How can a small helical protein hold on to a surface made mostly of loops, where exposed carboxylates lie among histidines, prolines and bare backbone? Such a site has to be met in both charge and shape, and every polar group it buries needs a partner to replace the water it loses. The target is the diadenosine tetraphosphate (Ap4A) HIT family hydrolase of Gordonia asplenii, possibly a single domain of it. All structures here are computed models, and the binding outcomes are predictions drawn from them, with nothing measured.

Target sequence: MGQPGTNDTVFHDDLWSAGIGPGMEVPGWIVLRTSRHTELITGIDDAEAATLGTRARDLASALSEVTGAQRVYQMAFGENHPHYHLLITARPETLPAARRGGKILSLLDDGAVDEAAARTLIPRIRAAYEQIRATAGQVAS

Starting binder, an 89-residue miniprotein: SSEELLEEMEQLLEKLKSLGDSEVARRYREIFEENLSDFRREVRSDDGNAESRRRLRRRMRRFIRMMLWYLEVDLPGELAEEEEEEEEQ

Computed backbone of the complex, before any changes:
Amino acid sequence: MGQPGTNDTVFHDDLWSAGIGPGMEVPGWIVLRTSRHTELITGIDDAEAATLGTRARDLASALSEVTGAQRVYQMAFGENHPHYHLLITARPETLPAARRGGKILSLLDDGAVDEAAARTLIPRIRAAYEQIRATAGQVAS
Amino acid sequence: SSEELLEEMEQLLEKLKSLGDSEVARRYREIFEENLSDFRREVRSDDGNAESRRRLRRRMRRFIRMMLWYLEVDLPGELAEEEEEEEEQ
Repeated sequence: MGQPGTNDTVFHDDLWSAGIGPGMEVPGWIVLRTSRHTELITGIDDAEAATLGTRARDLASALSEVTGAQRVYQMAFGENHPHYHLLITARPETLPAARRGGKILSLLDDGAVDEAAARTLIPRIRAAYEQIRATAGQVAS
Repeated sequence: SSEELLEEMEQLLEKLKSLGDSEVARRYREIFEENLSDFRREVRSDDGNAESRRRLRRRMRRFIRMMLWYLEVDLPGELAEEEEEEEEQ
């Protein structure tokens, strides 16, 4: 996310950054955002468009591996933060049915923010992501 | 309190107005102003329900964290880049 310290950041490159988002510090929630300022998906450039899927897929895979969650959500609304970002959330098997889907966002209202717990996961997510990327580069022939 | 959170949002918005006038900063100001207006309405329409007030305050605090993120992380980089470009001219 362009922020100091490695405990909030999974990765940062010239097109994308991923890490804990401000006000979204729920364990197992990661924000993927463009490094370049653009507000909406309709404004991403061709390099961003060509890489979005691999970044989102591989980040979600790392998140699934670290948390054990088989289902990972992806959502992008952008109503309150005019910089393109995709919220990627592990969905625990124990999450009540009433909170699944878009209703997972209700966790923010019920005090599930836990900055320390969210940060604790980051080195593991980073390591898993790096391994997935390295393997994908070997197989993408 | 909700009123204290509104005051903090107002102070952060005024800080944004004083620090940046780029197209990006103006877009953030528009979003901040719209959200502050919405929060003022919600505080005024408080129905006395303690749980509703707690949820509203959590939403307000999340928005303040986003405002602070922009002001303290993204905006300084934008201003430094603008100064660099002006000096090269």

At the outset, the binder's second helix lies along target H37, E39 and the N80–P82 loop. Its third helix faces target P22, G23, R33, H81, L108 and the acids E25, D109 and E115. Each step mutates the incumbent, the best binder so far, and is judged against it.

Step 1. For the R27V+R55Q variant, we'd expect weaker binding than the incumbent's. Binder R27 forms a salt bridge with target E39 and rests against P82, while R55 only grazes target D109. Valine has neither the reach nor the charge for that bridge, a plausible cost, but the variant finds no reliable pose in which to check. The starting design stays.

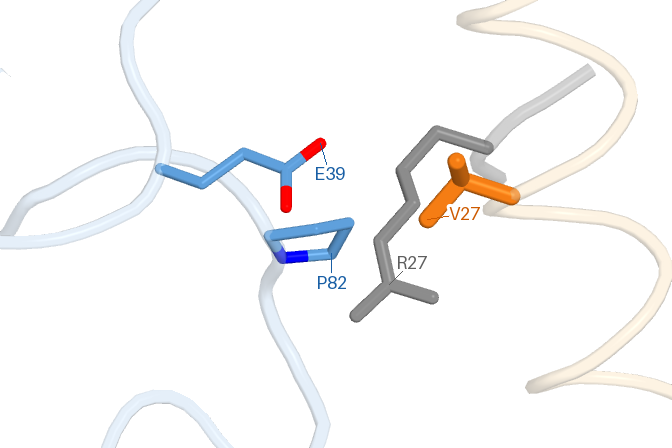
R27V near target E39 and P82, with the old side chain in gray, the new one in orange and target residues in blue. Each close-up shows one of several predicted models, with close polar atoms joined by dashes; a bond that most other predictions lack is treated as absent in the text.

Step 2. Following Y28T+R55Y+R62Y, the binder is predicted to bind far more weakly. Binder Y28 hydrogen-bonds to target H81 and leans on P82, and R62 lies against target G23 and L108 while pairing with D109. A ring and a salt bridge are thus at stake on different helices. The variant cannot be placed with confidence, so their shares of the loss are unknown, and it is dropped.

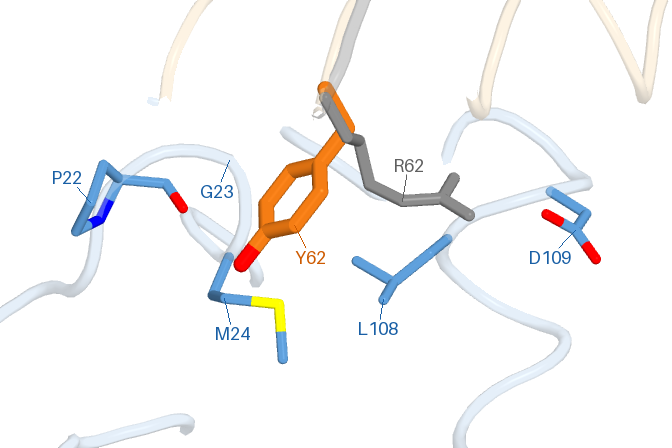
R62Y, overlaid on the earlier design's pose, with target G23, L108 and D109.

Step 3. Under R55K+E78I, the modelled interface becomes stronger. Binder K55 makes a salt bridge with target D110, where arginine only brushed D109. I78 settles against target H37, replacing a glutamate with no lasting contact. Elsewhere, binder M66 reaches target P22, W69 reaches H81 and Y70 hydrogen-bonds to the N80 backbone. Either the new charge pair or the nonpolar cover on the histidine could help, and both carry forward in the new incumbent.

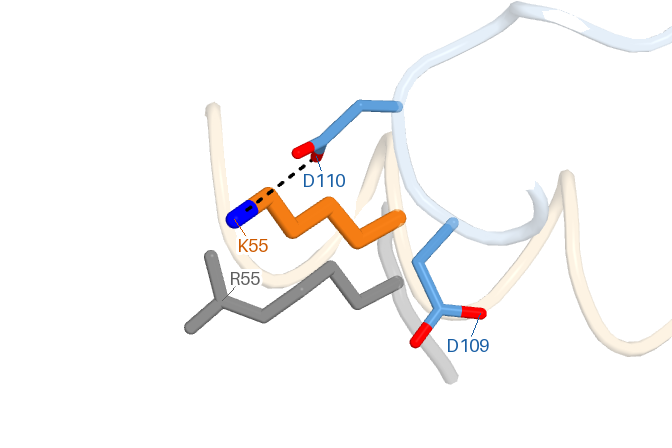
R55K beside target D109 and D110.

Step 4. For the K55R+W69F variant, we'd expect weaker binding than the incumbent's. Arginine keeps the bridge to target D110, and phenylalanine keeps target P22, R33 and H81 but lets go of M1. Binder V24 also slips off target H37, and M66 off P22. These scattered losses suggest a looser fit without singling out either mutation. The incumbent stands.

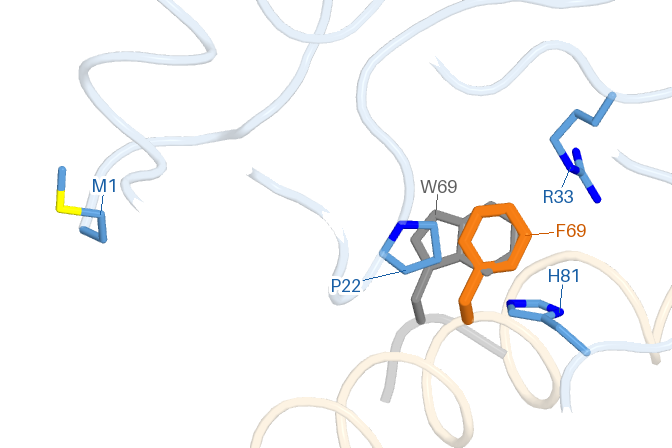
W69F among target M1, P22, R33 and H81.

Step 5. Following R65K+E86A, the binder is predicted to bind about as strongly as before. Lysine preserves the salt bridges to target E25 and E115 and also touches P22, so either basic side chain seems to serve. Binder position 86 has no stable contact in either form, and contacts around target H81 are reshuffled. Neither mutation is kept.

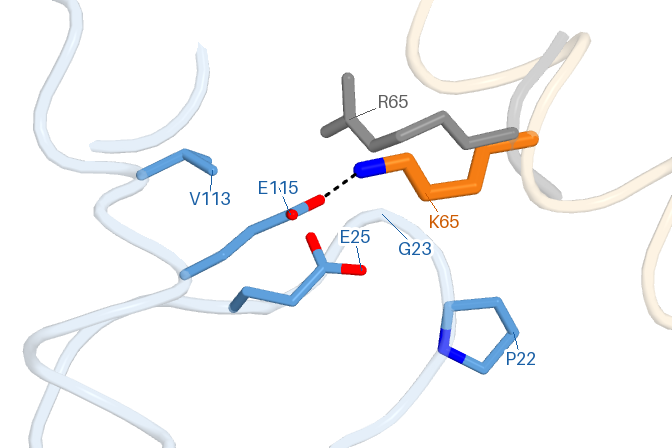
R65K with target P22, E25 and E115.

Step 6. Under M66N+Y70R, the modelled interface becomes far weaker. In the incumbent, M66 covers target P22 and G23, and Y70 lies against target H81 while bonding to the N80 backbone. A short amide and a charged chain are probably poor substitutes for that largely nonpolar cover, though no trustworthy pose emerges to confirm it. The pair is discarded.

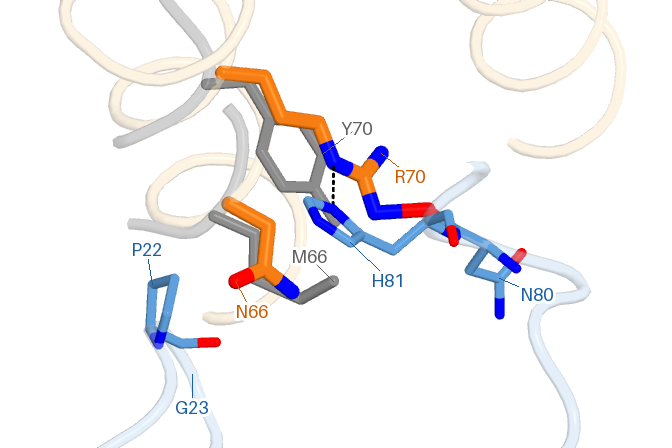
M66N and Y70R near target P22, G23, N80 and H81.

Step 7. For the R58N+R62Q+R65K variant, we'd expect weaker binding than the incumbent's. Binder R58 runs along target D109–G111 and hydrogen-bonds to the D109 backbone, but asparagine makes no lasting contact. Q62 bonds to the target's L108 backbone and forfeits the D109 salt bridge. Since K65 keeps its bridges, the weakened hold on this acidic loop is the likelier cause. The incumbent stays.

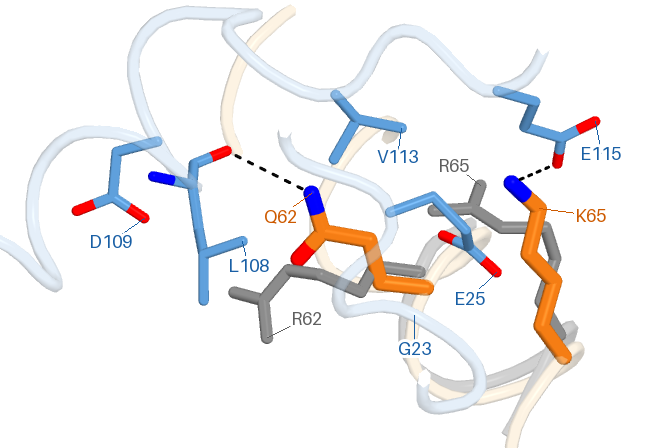
R62Q and R65K with target E25, L108, D109 and E115.

Step 8. Following I31F+R62E+D74Y, the binder is predicted to bind far more weakly. F31 spreads over target E79–P82, more of the loop than isoleucine covers. However, E62 puts a negative charge where a cation paired with target D109, and Y74 trades the salt bridge with target R33 for contact with H83. Binder R58 picks up D109, but the K55 bridge and the N35 hydrogen bond to target N80 disappear. Added aromatic surface apparently cannot pay for the broken polar pairs, and the set is rejected.

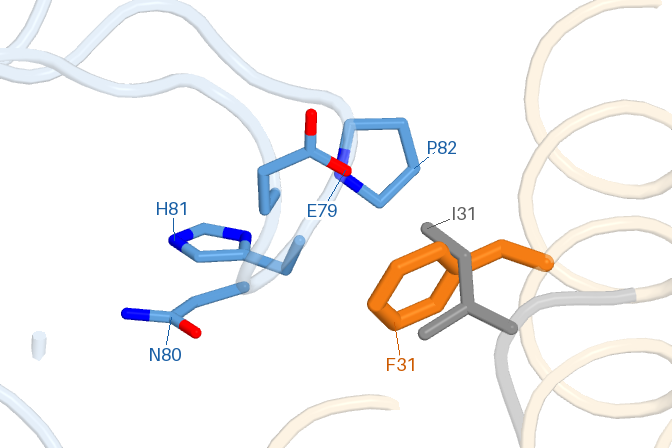
I31F against target E79, N80, H81 and P82.

Step 9. Under V24Q+R27P+Y70I, the modelled interface becomes weaker. Q24 hardly reaches target H37, P27 keeps target P82 but gives up E39, and I70 stays on target H81 without a hydroxyl for the N80 backbone. Proline may also strain the helix. Binder Y28 finds new hydrogen bonds to target H37 and the P82 backbone, evidently too little compensation. Nothing carries forward.

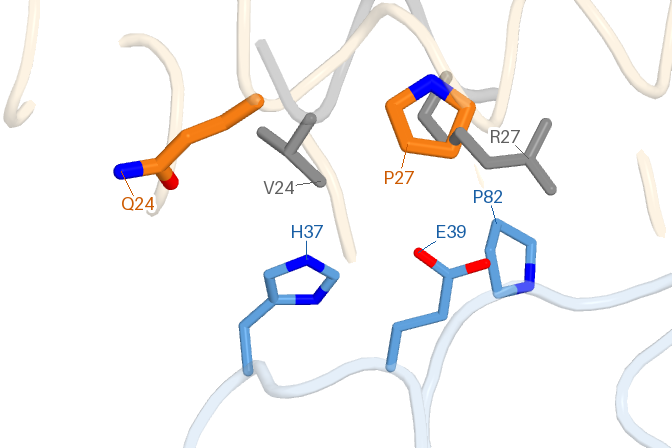
V24Q and R27P beside target H37, E39 and P82.

Step 10. For the R27H+R65L+I78Q variant, we'd expect weaker binding than the incumbent's. Histidine reduces the salt bridge with target E39 to a hydrogen bond. Leucine touches target P22 but cannot pair with E25 or E115, and glutamine nearly loses target H37. Each mutation gives something up, so any could contribute, and the incumbent holds.

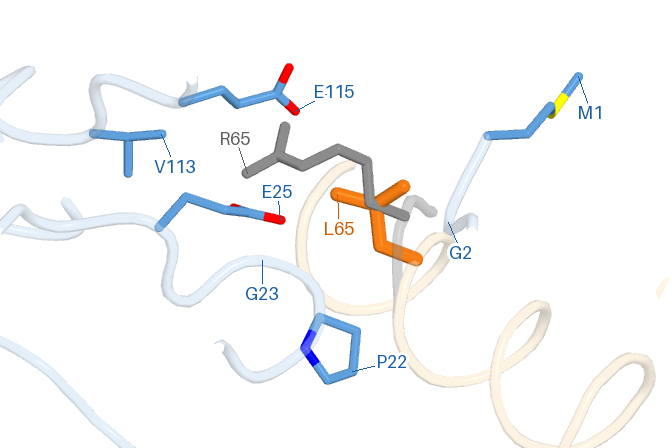
R65L near target P22, E25 and E115.

Step 11. Following V43A+R58Y+R65K, the binder is predicted to bind about as strongly as before. Binder position 43 has no regular target contact, and K65 again keeps its bridges. Y58 loses the backbone hydrogen bond but still lies against target D109, while binder R62 gains a bond to the target's G23 backbone. Position 58 therefore seems able to do without charge here, perhaps because a large side chain still covers the loop. The incumbent is unchanged.

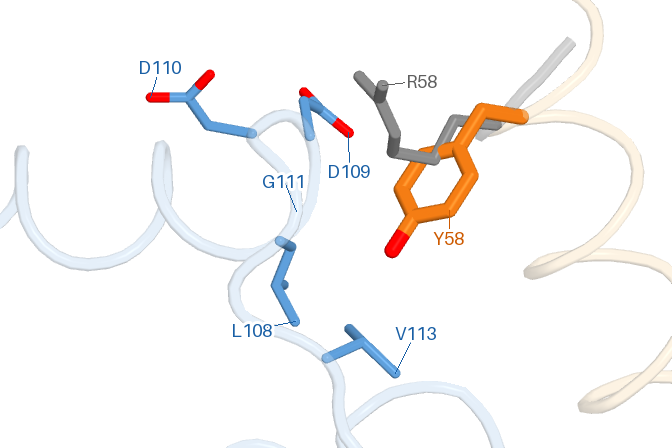
R58Y beside target D109, D110 and G111.

Step 12. Under R58P+R65M, the modelled interface becomes far weaker. P58 loses touch with the target's D109 loop and is likely to distort the third helix. M65 only skims target P22, G23 and E25, leaving E25 and E115 without their former partner. As with leucine, nonpolar bulk seems a poor replacement for charge at 65, although the proline could account for much of the drop. Both are dropped.

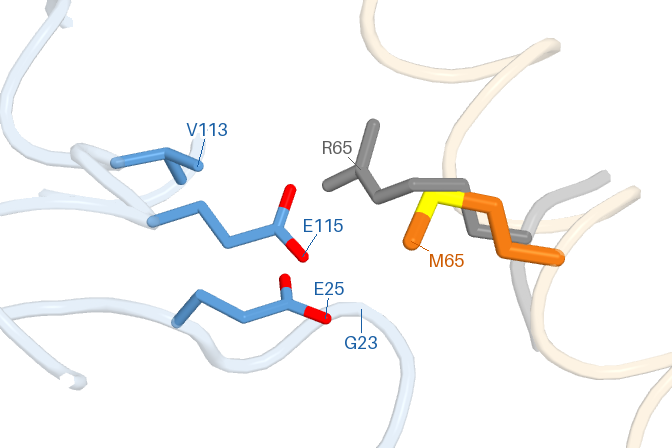
R65M with target G23, E25 and E115.

Step 13. For the K55A+W69I variant, we'd expect far weaker binding than the incumbent's. Alanine cannot bridge to target D110, and isoleucine lacks the flat ring that W69 lays against target P22, R33 and H81. Proline, arginine and histidine all associate well with aromatic faces, so that loss may matter, but the variant has no dependable pose to inspect. It is set aside.

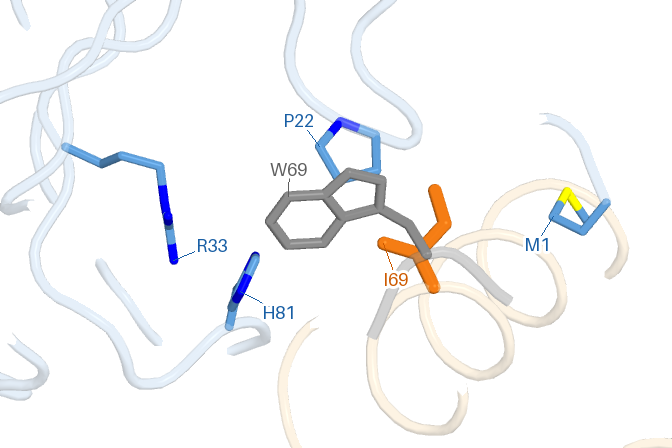
W69I among target M1, P22, R33 and H81.

Step 14. Following Y28E+N35Y+R59K, the binder is predicted to bind more weakly. E28 still hydrogen-bonds to target H81 but no longer lies against it, and Y35 touches target N80 without asparagine's hydrogen bond. Binder Y70 loses its bond to N80 too, while K59 meets target D109 as arginine did. The damage seems to centre on the target's N80–P82 loop, and the incumbent remains.

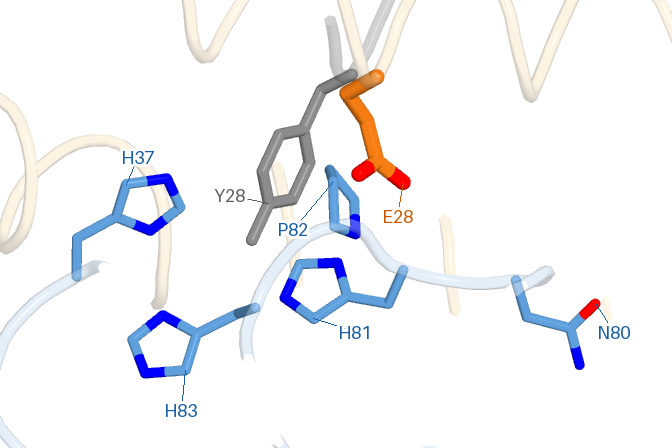
Y28E near target H37, H81 and P82.

Step 15. Under R58L+R62K, the modelled interface becomes far weaker. Leucine cannot donate a side-chain hydrogen bond to the target's D109 backbone, though tyrosine at 58 managed without that bond. Lysine keeps the charge at 62 but lacks the broad guanidinium group of the arginine that meets target G23, L108 and D109. Shape may matter as well as charge, a tentative reading given that no convincing pose is found. Neither mutation survives.

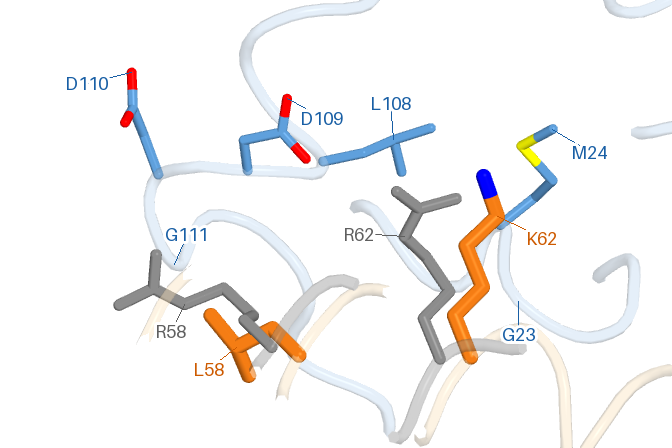
R58L and R62K with target G23, L108, D109 and G111.

Step 16. For the V24P+R65K+W69F variant, we'd expect stronger binding than the incumbent's. P24 keeps target H37 and sits near the start of its helix, where proline is readily accommodated. K65 retains its bridges and adds contact with target P22 and G23, while F69 meets the same target residues as tryptophan, this time including M1. Binder Y70 lets go of target N80 and H81, and M66 of P22, so the contacts do not clearly explain the gain. R65K and W69F have each appeared without benefit, which points to the proline or the combination. All three enter the new incumbent.

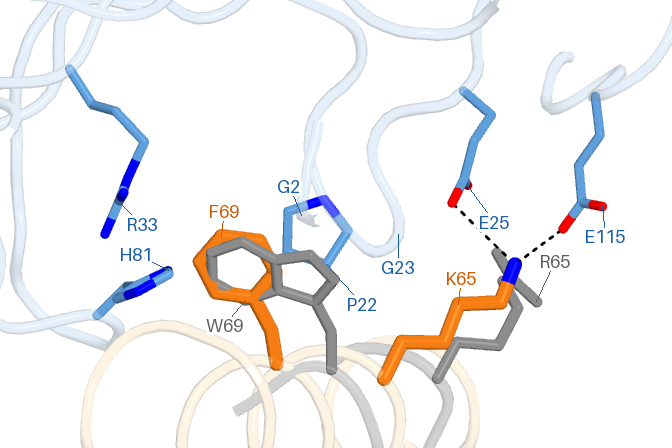
R65K and W69F with target P22, E25, R33, H81 and E115.

Step 17. Following F63I+M66I, the binder is predicted to bind far more strongly. In the incumbent, both positions touch only target N80. I63 keeps that contact, and I66 extends across target P22, N80 and H81. Binder K65 also rests against target E25, although R62 loses a hydrogen bond to the L108 backbone. Compact, branched side chains may let the helix seat more snugly between the target's loops. The two share the credit, and this variant becomes the incumbent.

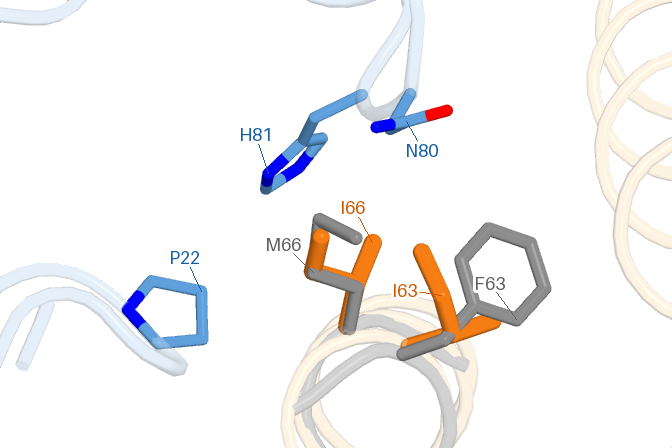
F63I and M66I beside target P22, N80 and H81.

Step 18. Under M9Q+I63M+E82D, the modelled interface becomes weaker. Binder positions 9 and 82 make no sustained target contact before or after. M63 still touches target N80, and binder K65 no longer rests against target E25, though it keeps the salt bridge. These small changes explain little: flexible methionine may fit less well, or the other mutations may unsettle the binder's fold. The incumbent stays.

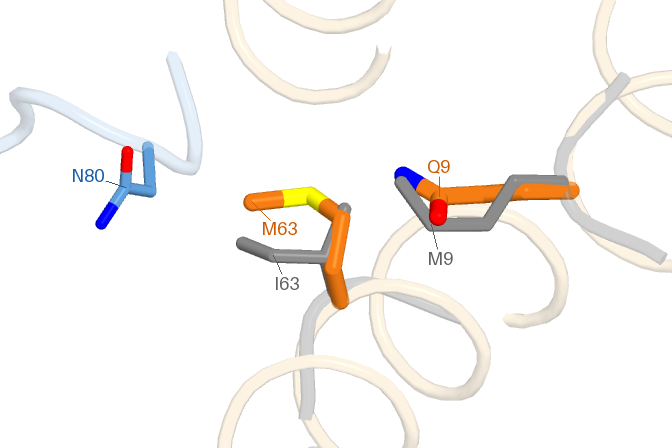
M9Q and I63M, shown with target N80.

Step 19. For the R27M+I31V+V73G variant, we'd expect far weaker binding than the incumbent's. Methionine still lies against target E39 and P82 but cannot form the salt bridge. V31 meets target N80 and P82 with less bulk, and G73 gives up a faint contact with target R33 while probably loosening the helix. Binder Y28 loses target H37, and D74 its hydrogen bond to H81. The missing charge is a suspect, as with the other replacements of R27, but is never tested alone. The set is rejected.

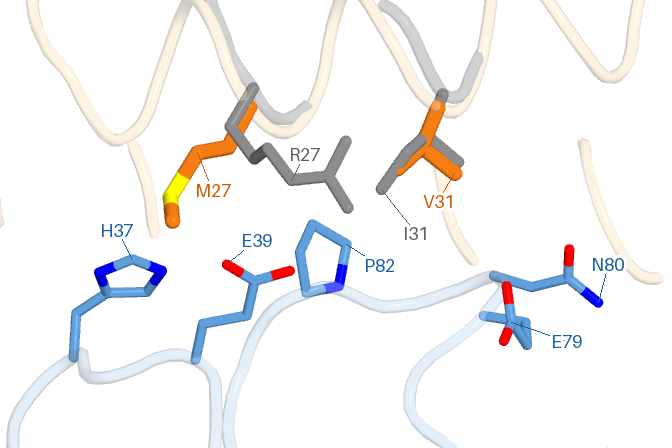
R27M and I31V near target E39, N80 and P82.

The best design is the one from step 17, carrying V24P+R55K+F63I+R65K+M66I+W69F+E78I. It is predicted to bind far more strongly than the starting binder, with a confidently modelled interface.

Final sequence: SSEELLEEMEQLLEKLKSLGDSEPARRYREIFEENLSDFRREVRSDDGNAESRRKLRRRMRRIIKIMLFYLEVDLPGILAEEEEEEEEQ

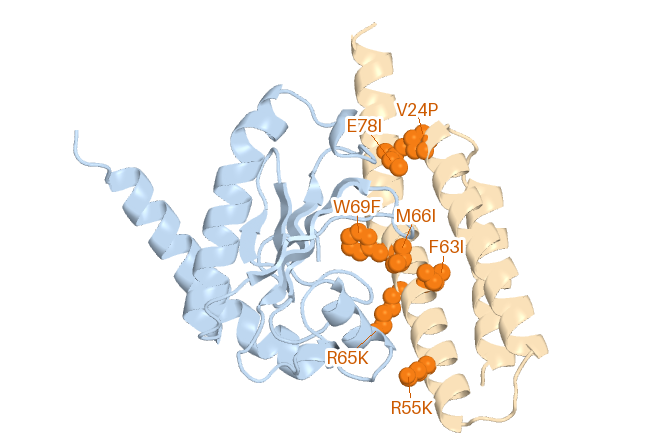
The whole final complex, with the target in pale blue, the binder in pale orange and side chains that differ from the start as orange spheres.

The predictions favor a binder that pairs with the target's scattered charges while closely covering the loops between them. On the charged side, that means binder R27 for target E39, K55 for D110, R62 for D109, lysine or arginine at 65 for E25 and E115, and D74 for R33. Binder position 58 suits a large side chain along the target's D109 loop, with arginine retained and tyrosine tolerated.

For the cover, the models favor isoleucines at binder 63 and 66 against target N80, with I66 also spanning P22 and H81, and an aromatic ring at 69 facing target P22, R33 and H81. Binder Y28, I31 and N35 hold the target's N80–P82 loop through shape and hydrogen bonding, while nonpolar P24 and I78 lie against target H37.

The predictions disfavor neutral residues at binder 27 or 65, any of the tested replacements for R62, polar substitutes at 66 or 78, and proline or glycine within the body of a contacting helix. Because the mutations all come in groups, these preferences are inferences, best supported where several different substitutions point the same way.